# Tuning a helical minibinder against a polyhydroxyalkanoic acid synthase

The target is a Burkholderiales protein annotated as a polyhydroxyalkanoic acid synthase, possibly just one domain of it. The site is an acidic patch spanning a helix, a neighbouring strand and the loop that follows.

Target sequence: MPDIALHRPHQLGLKRAREIAWKWAEDAEAKFGMECTVEEGDDEDVVHFTRSGVNGTLLVRSDAFELAAKLSFLLGAFQKTIEGEIEKNLDGLLAAEHKRAKAPAAAKKAARKKT

Starting binder, 94 residues: SDEVTPADIEAVAERFRRMAREALRRLAGLGVTPEQLAHYGRRFQGAIEMFQRKARQAKGKADFEKQAERQERQMDFLTRVYLKIARREKAARA

A computational model judges predicted interfaces here, so neither the structures nor the binding changes are measured. Each step mutates the binder, starting from the best design so far.

Initially, binder helix 2 follows the target strand, with R43 at target E35 and K54 at target E39. Helix 3 reaches target E40 and D42 with R73, R70 and K66, and lays F77 against the target helix around W22.

## The interface rim and the target helix

Step 1 is Y82L, in helix 3, where the tyrosine only grazes target E29. After this mutation, the binder is predicted to bind tighter, and L82 is carried forward. The leucine makes no lasting target contact, while binder Q74 loses its hydrogen bond to the target C36 backbone and binder I85 leaves target A30. The contacts don't explain the gain.

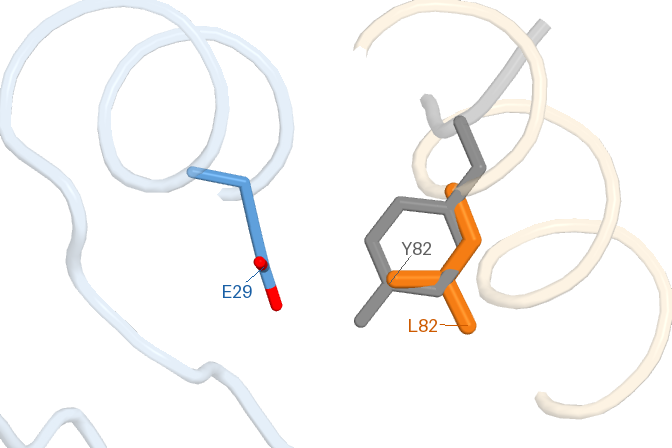
Y82L beside target E29, with the old side chain gray, the new one orange and target residues blue. The close-ups each come from a single predicted structure, whose polar contacts are dashed; only those that persist from model to model count as bonds in the text.

Step 2, Q57A, replaces a helix 2 glutamine that has no stable target contact. In this binder, it has little predicted effect on binding and is not kept. Alanine stays clear of the target too, which probably explains the indifference.

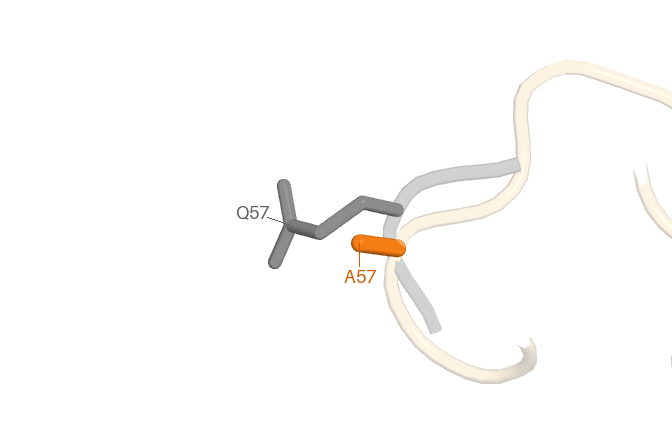
Q57A, with no target residue near enough to draw.

Step 3 combines H39Y, R73H, R80W and R88M. Binder H39 hydrogen-bonds to target E35, R73 leans on target W22 and pairs with E40, R80 pairs with target E26, and R88 hydrogen-bonds to the target A30 backbone. What the set produces is far weaker predicted binding, so it is dropped. The model cannot place this variant reliably. Removing three arginines opposite an acidic surface is a plausible cause.

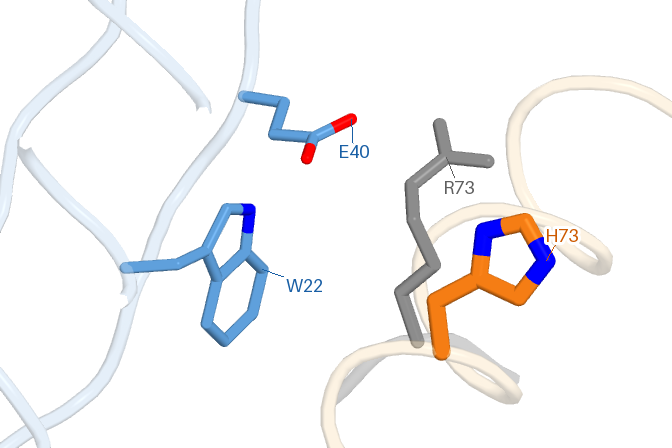
R73H with target W22 and E40, the variant overlaid on the earlier pose.

Step 4 makes K54V, K84A and I85H. The two lysines form salt bridges to target E39 and E26 respectively, and the isoleucine rests on target E29. Once these are made, the computed interaction is about as strong as before, and the set is not adopted. The binder sits differently, though: V54 has no regular partner, A84 brushes target E85, and H85 meets target T81 and hydrogen-bonds to E85. A tie in another pose doesn't show that the original salt bridges are dispensable.

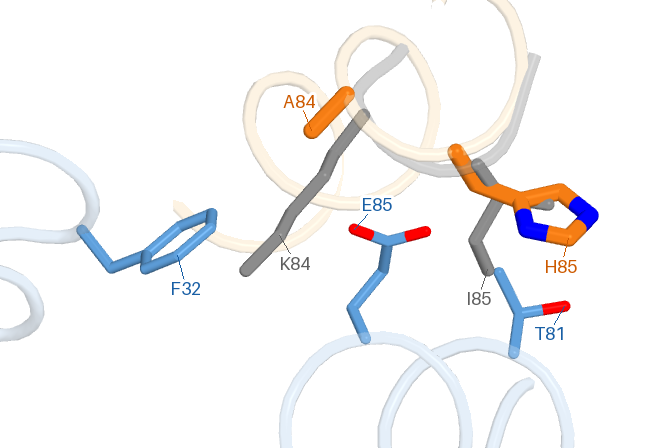
I85H and K84A near target F32, T81 and E85, with the old binder overlaid on the new pose.

Step 5 tries V81Y, K84S and R88F, at positions that touch target E29, pair with target E26 and bond to the target A30 backbone. The resulting binder is predicted to be much looser than the best design so far and is discarded. No convincing placement emerges. Tyrosine may crowd the valine's space, and neither serine nor phenylalanine can replace a positive charge.

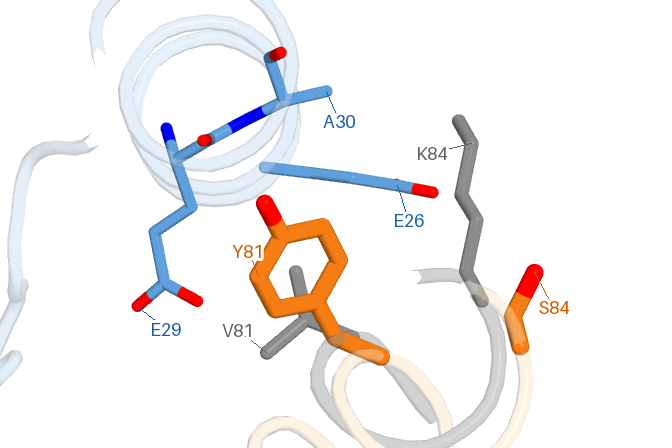
V81Y and K84S with target E26, E29 and A30.

Step 6 brings R73Y, R80H and V81S, changing the arginine at target W22 and E40, the arginine at target E26 and the valine at target E29. Checked in silico, this looks like a large downgrade and goes no further. The docking is again uncertain. As in step 3, both arginines give way to rings with little or no charge, which probably suit the glutamates poorly.

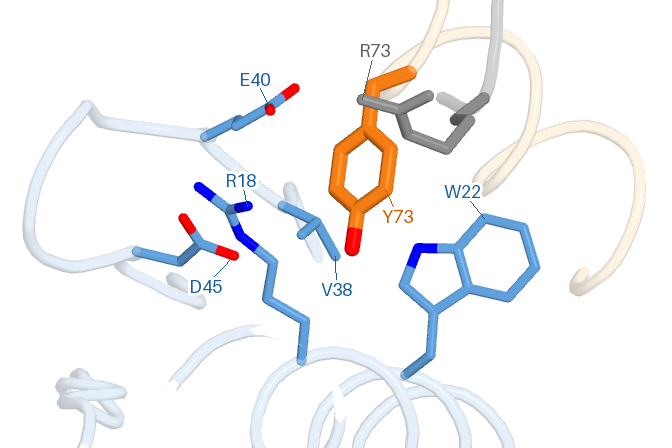
R73Y with target R18, W22, V38, E40 and D45.

## Contacts along the helix, strand and loop

Step 7 is R43V, K66P, V81I and I85T. Binder R43 bridges target E29 and E35 and hydrogen-bonds to the C36 backbone. Binder K66 pairs with target D42, while V81 and I85 touch target E29. After these mutations, the binder is expected to bind far more loosely, so none is retained. The pose changes, putting V43 against target A77 and F78, I81 against target F32 and E85, and T85 against target T81 and E85. P66 has no consistent contact. Lost salt bridges may be responsible, and proline could also disturb helix 3.

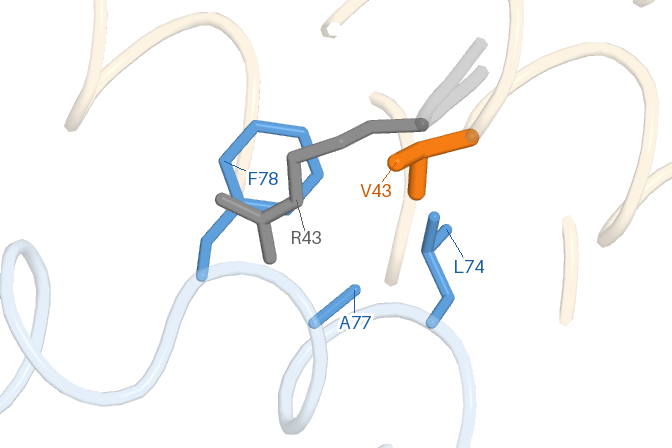
R43V near target L74, A77 and F78, with the old binder overlaid on the new pose.

Step 8 tests R88Q alone, at the arginine bonded to the target A30 backbone. Introduced into this binder, it leaves predicted binding essentially unchanged and is set aside. Glutamine only skims target A30, so that peripheral hydrogen bond seems to contribute little.

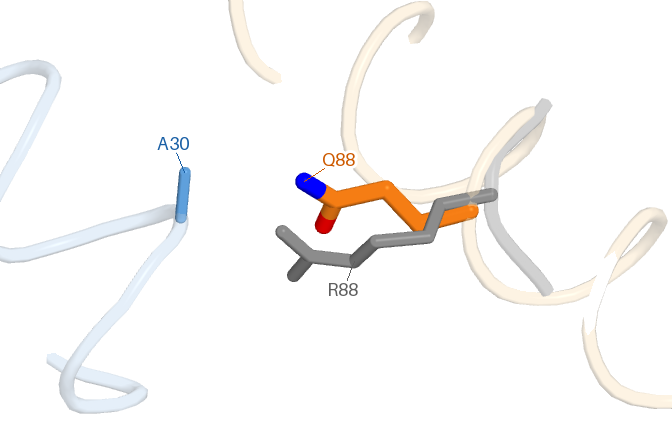
R88Q beside target A30.

Step 9 joins R88Q to Y40D in helix 2 and Q67L in helix 3. Of the old residues, only R88 holds the target, at A30. What this produces is tighter modelled binding, and all three are carried forward. Binder D40 and L67 stay off the target, and Q88 just brushes it. Binder I85 regains target A30, but M50 leaves target T37 and R70 loses a hydrogen bond to the target G41 backbone. Since R88Q alone was neutral, the other mutations probably matter, though the contacts don't reveal how.

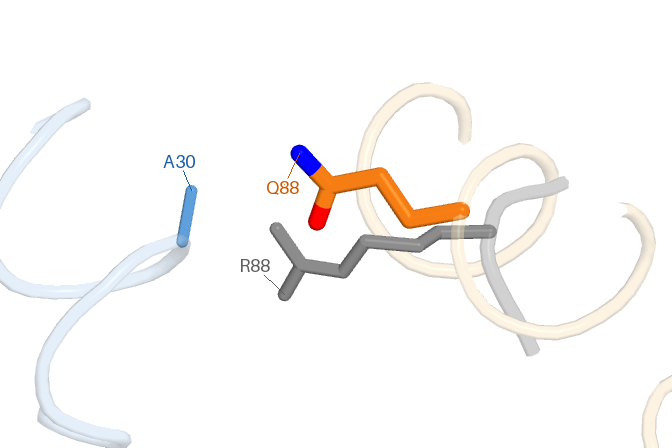
R88Q and target A30 in the step 9 variant.

Step 10 makes K54H, R80E and I85L. Binder K54 and R80 pair with target E39 and E26, and I85 lies on target E29 and A30. Once they are mutated, the predicted interaction is badly undermined, and the set is rejected. In an altered pose, H54 and E80 find no partners, and L85 only grazes target T81, E85 and K88. A glutamate facing target E26 would be expected to repel it, but that effect isn't isolated.

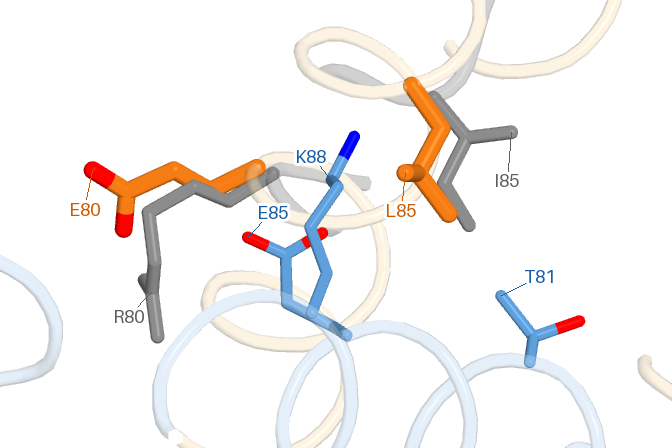
I85L and R80E near target T81, E85 and K88, with the old binder overlaid on the new pose.

## The target strand and the surface around W22

Step 11 combines Q36R, Q71G, Q74M and D76I. Only binder Q74 has lasting contacts, lying against target W22 and T37 and hydrogen-bonding to the V38 backbone. This variant is predicted to bind tighter than the best design so far, and all four mutations are kept. M74 trades the hydrogen bond for packing against target V38 and retains W22 and T37, while the other three stay off the target. Binder M50 now meets target T37 and E39, and R70 recovers its bond to target G41. Flexible, nonpolar methionine plausibly suits this spot, although Q36R and D76I also make the binder more positive, so the credit can't be assigned.

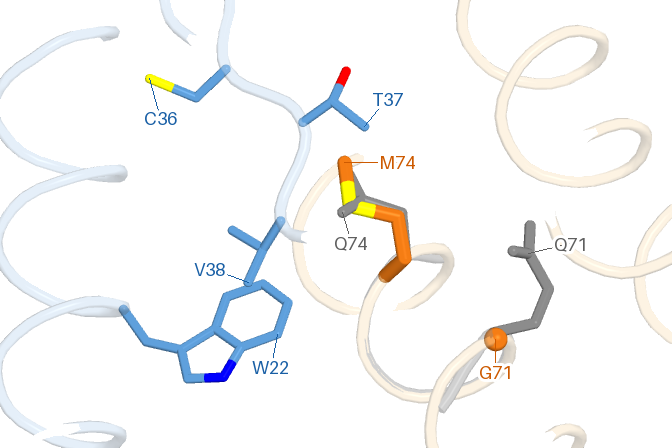
Q74M and Q71G with target W22, C36, T37 and V38.

Step 12 is R43G alone, removing the side chain that links target E29, E35 and the C36 backbone. Checked in silico, it looks like a severe downgrade, so R43 stays. The binder shifts, leaving G43 in faint contact with target A77 and F78. As in step 7, losing this arginine accompanies a new pose, which suggests that it anchors the binder. Glycine may also loosen helix 2.

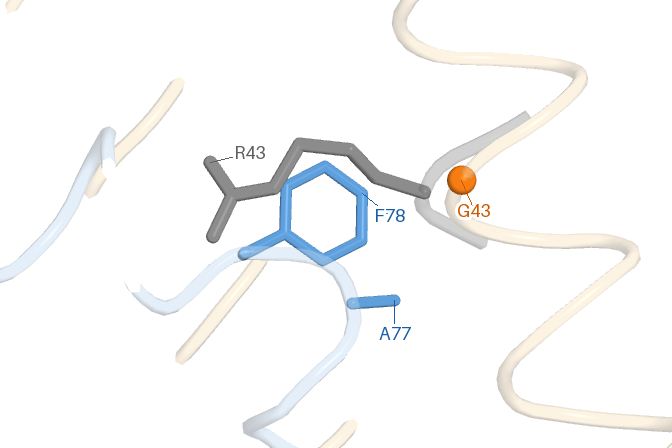
R43G near target A77 and F78, with the old binder overlaid on the new pose.

Step 13 tries H39E, M74E and F77M. Binder H39 bonds to target E35, M74 covers target W22, T37 and V38, and F77 nestles among target W22, A25, E26, E29 and C36. After these mutations, the binder is predicted to bind much more loosely, and they are dropped. It docks differently, with E74 at target F73, L74 and L75, M77 at target R51 and L75, and E39 unpartnered. Two new carboxylates probably fit the original acidic site poorly, especially one on its nonpolar patch.

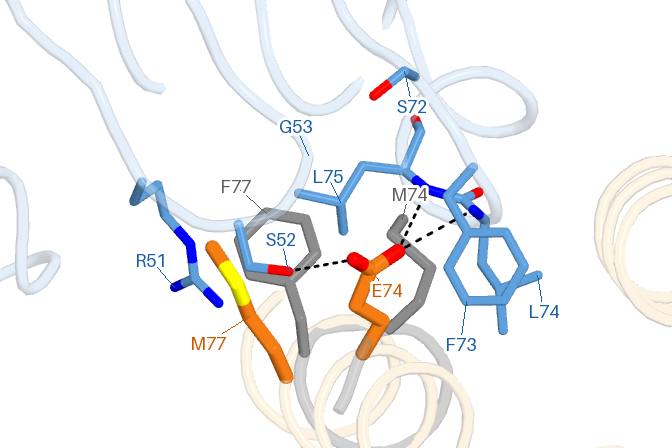
M74E and F77M near target R51, F73, L74 and L75, with the old binder overlaid on the new pose.

## Helix 3 from the target loop to the target helix

Step 14 makes K66I, R70L, K84R and I85T. Binder K66 and R70 both pair with target D42, and R70 also contacts target E40 and G41. Binder K84 pairs with target E26 and touches A30, while I85 rests on target E29 and A30. Introduced together, these sharply impair predicted binding and are not kept. R84 preserves the bridge to target E26, but L70 touches only target E40, I66 and T85 disengage, and binder V81 leaves target E26. Losing both partners of target D42 is a likely contributor.

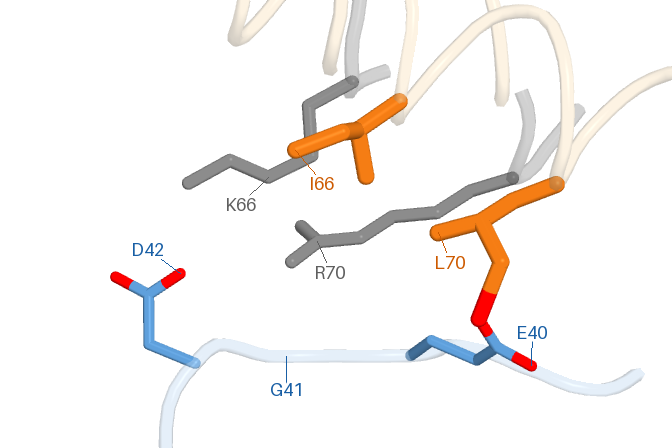
R70L and K66I with target E40, G41 and D42.

Step 15 is K66A, R80T and K84L. The lysines pair with target D42 and E26, K84 also touches target A30, and R80 now only skims target E26. What this set produces is far weaker computed binding, so it is discarded. The model finds no dependable placement, perhaps because positive charge is stripped from both ends of the interface.

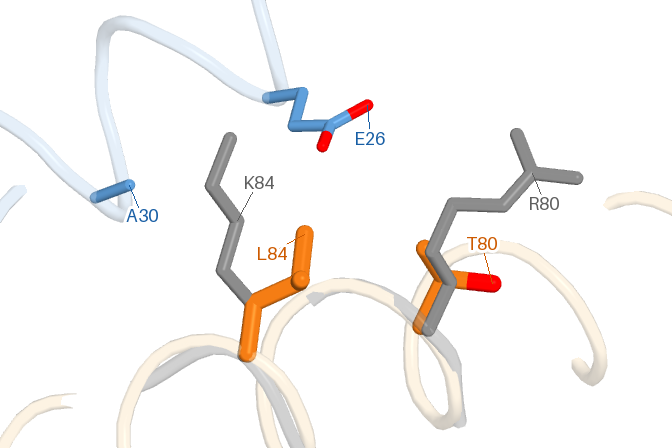
K84L and R80T with target E26 and A30, the variant overlaid on the earlier pose.

Step 16, F77W, enlarges the ring sitting among target W22, A25, E26, E29 and C36. Once it is made, the predicted interaction is roughly preserved, and F77 stays. Tryptophan adds a hydrogen bond to the target W22 backbone but loses C36, and binder K84 slips off target A30. The gains and losses may simply cancel.

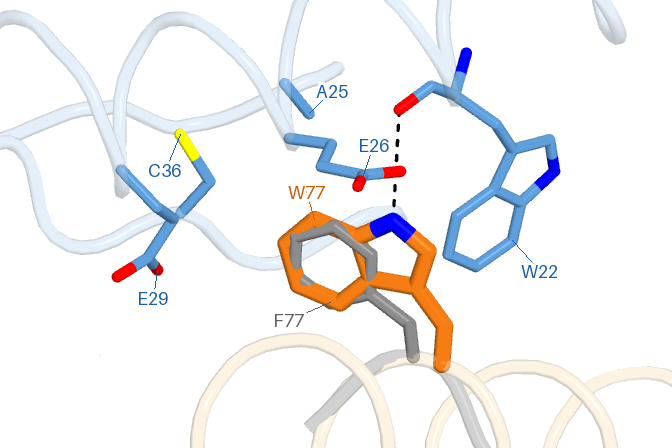
F77W with target W22, A25, E26, E29 and C36.

## What this target wants

The best design overall comes from step 11 and carries Q36R, Y40D, Q67L, Q71G, Q74M, D76I, Y82L and R88Q. It is predicted to bind far better than the start, with a confidently modelled interface.

Final binder: SDEVTPADIEAVAERFRRMAREALRRLAGLGVTPERLAHDGRRFQGAIEMFQRKARQAKGKADFEKLAERGERMMIFLTRVLLKIARQEKAARA

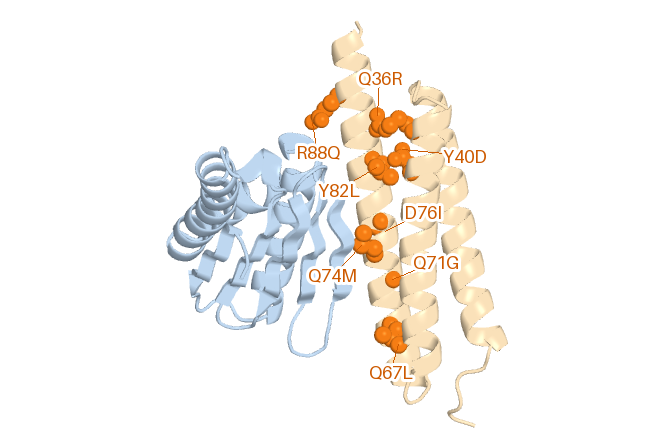
The final complex, with the target pale blue, the binder pale orange and side chains that differ from the start as orange spheres.

The predictions favor a nonpolar center ringed by positive charge. The clearest requirement is binder R43, reaching target E29, E35 and the C36 backbone. They also favor basic side chains at binder 66 and 70 for target D42, at 73 for target E40, and at 80 and 84 near target E26, though these were only changed in groups. Binder K54 pairs with target E39 and binder H39 bonds to target E35, with their individual value untested.

In the center, the favored design has methionine at binder 74 and an aromatic ring at 77, both against target W22. Phenylalanine and tryptophan do about equally well at 77. Binder M50 covers the target strand, and compact, nonpolar V81 and I85 meet the target helix. Binder positions 57 and 88 tolerate the substitutions tried alone, and positions off the interface can still matter, as Y82L suggests.

The predictions argue against removing R43, stripping several positive charges at once, or pointing acidic side chains at this site.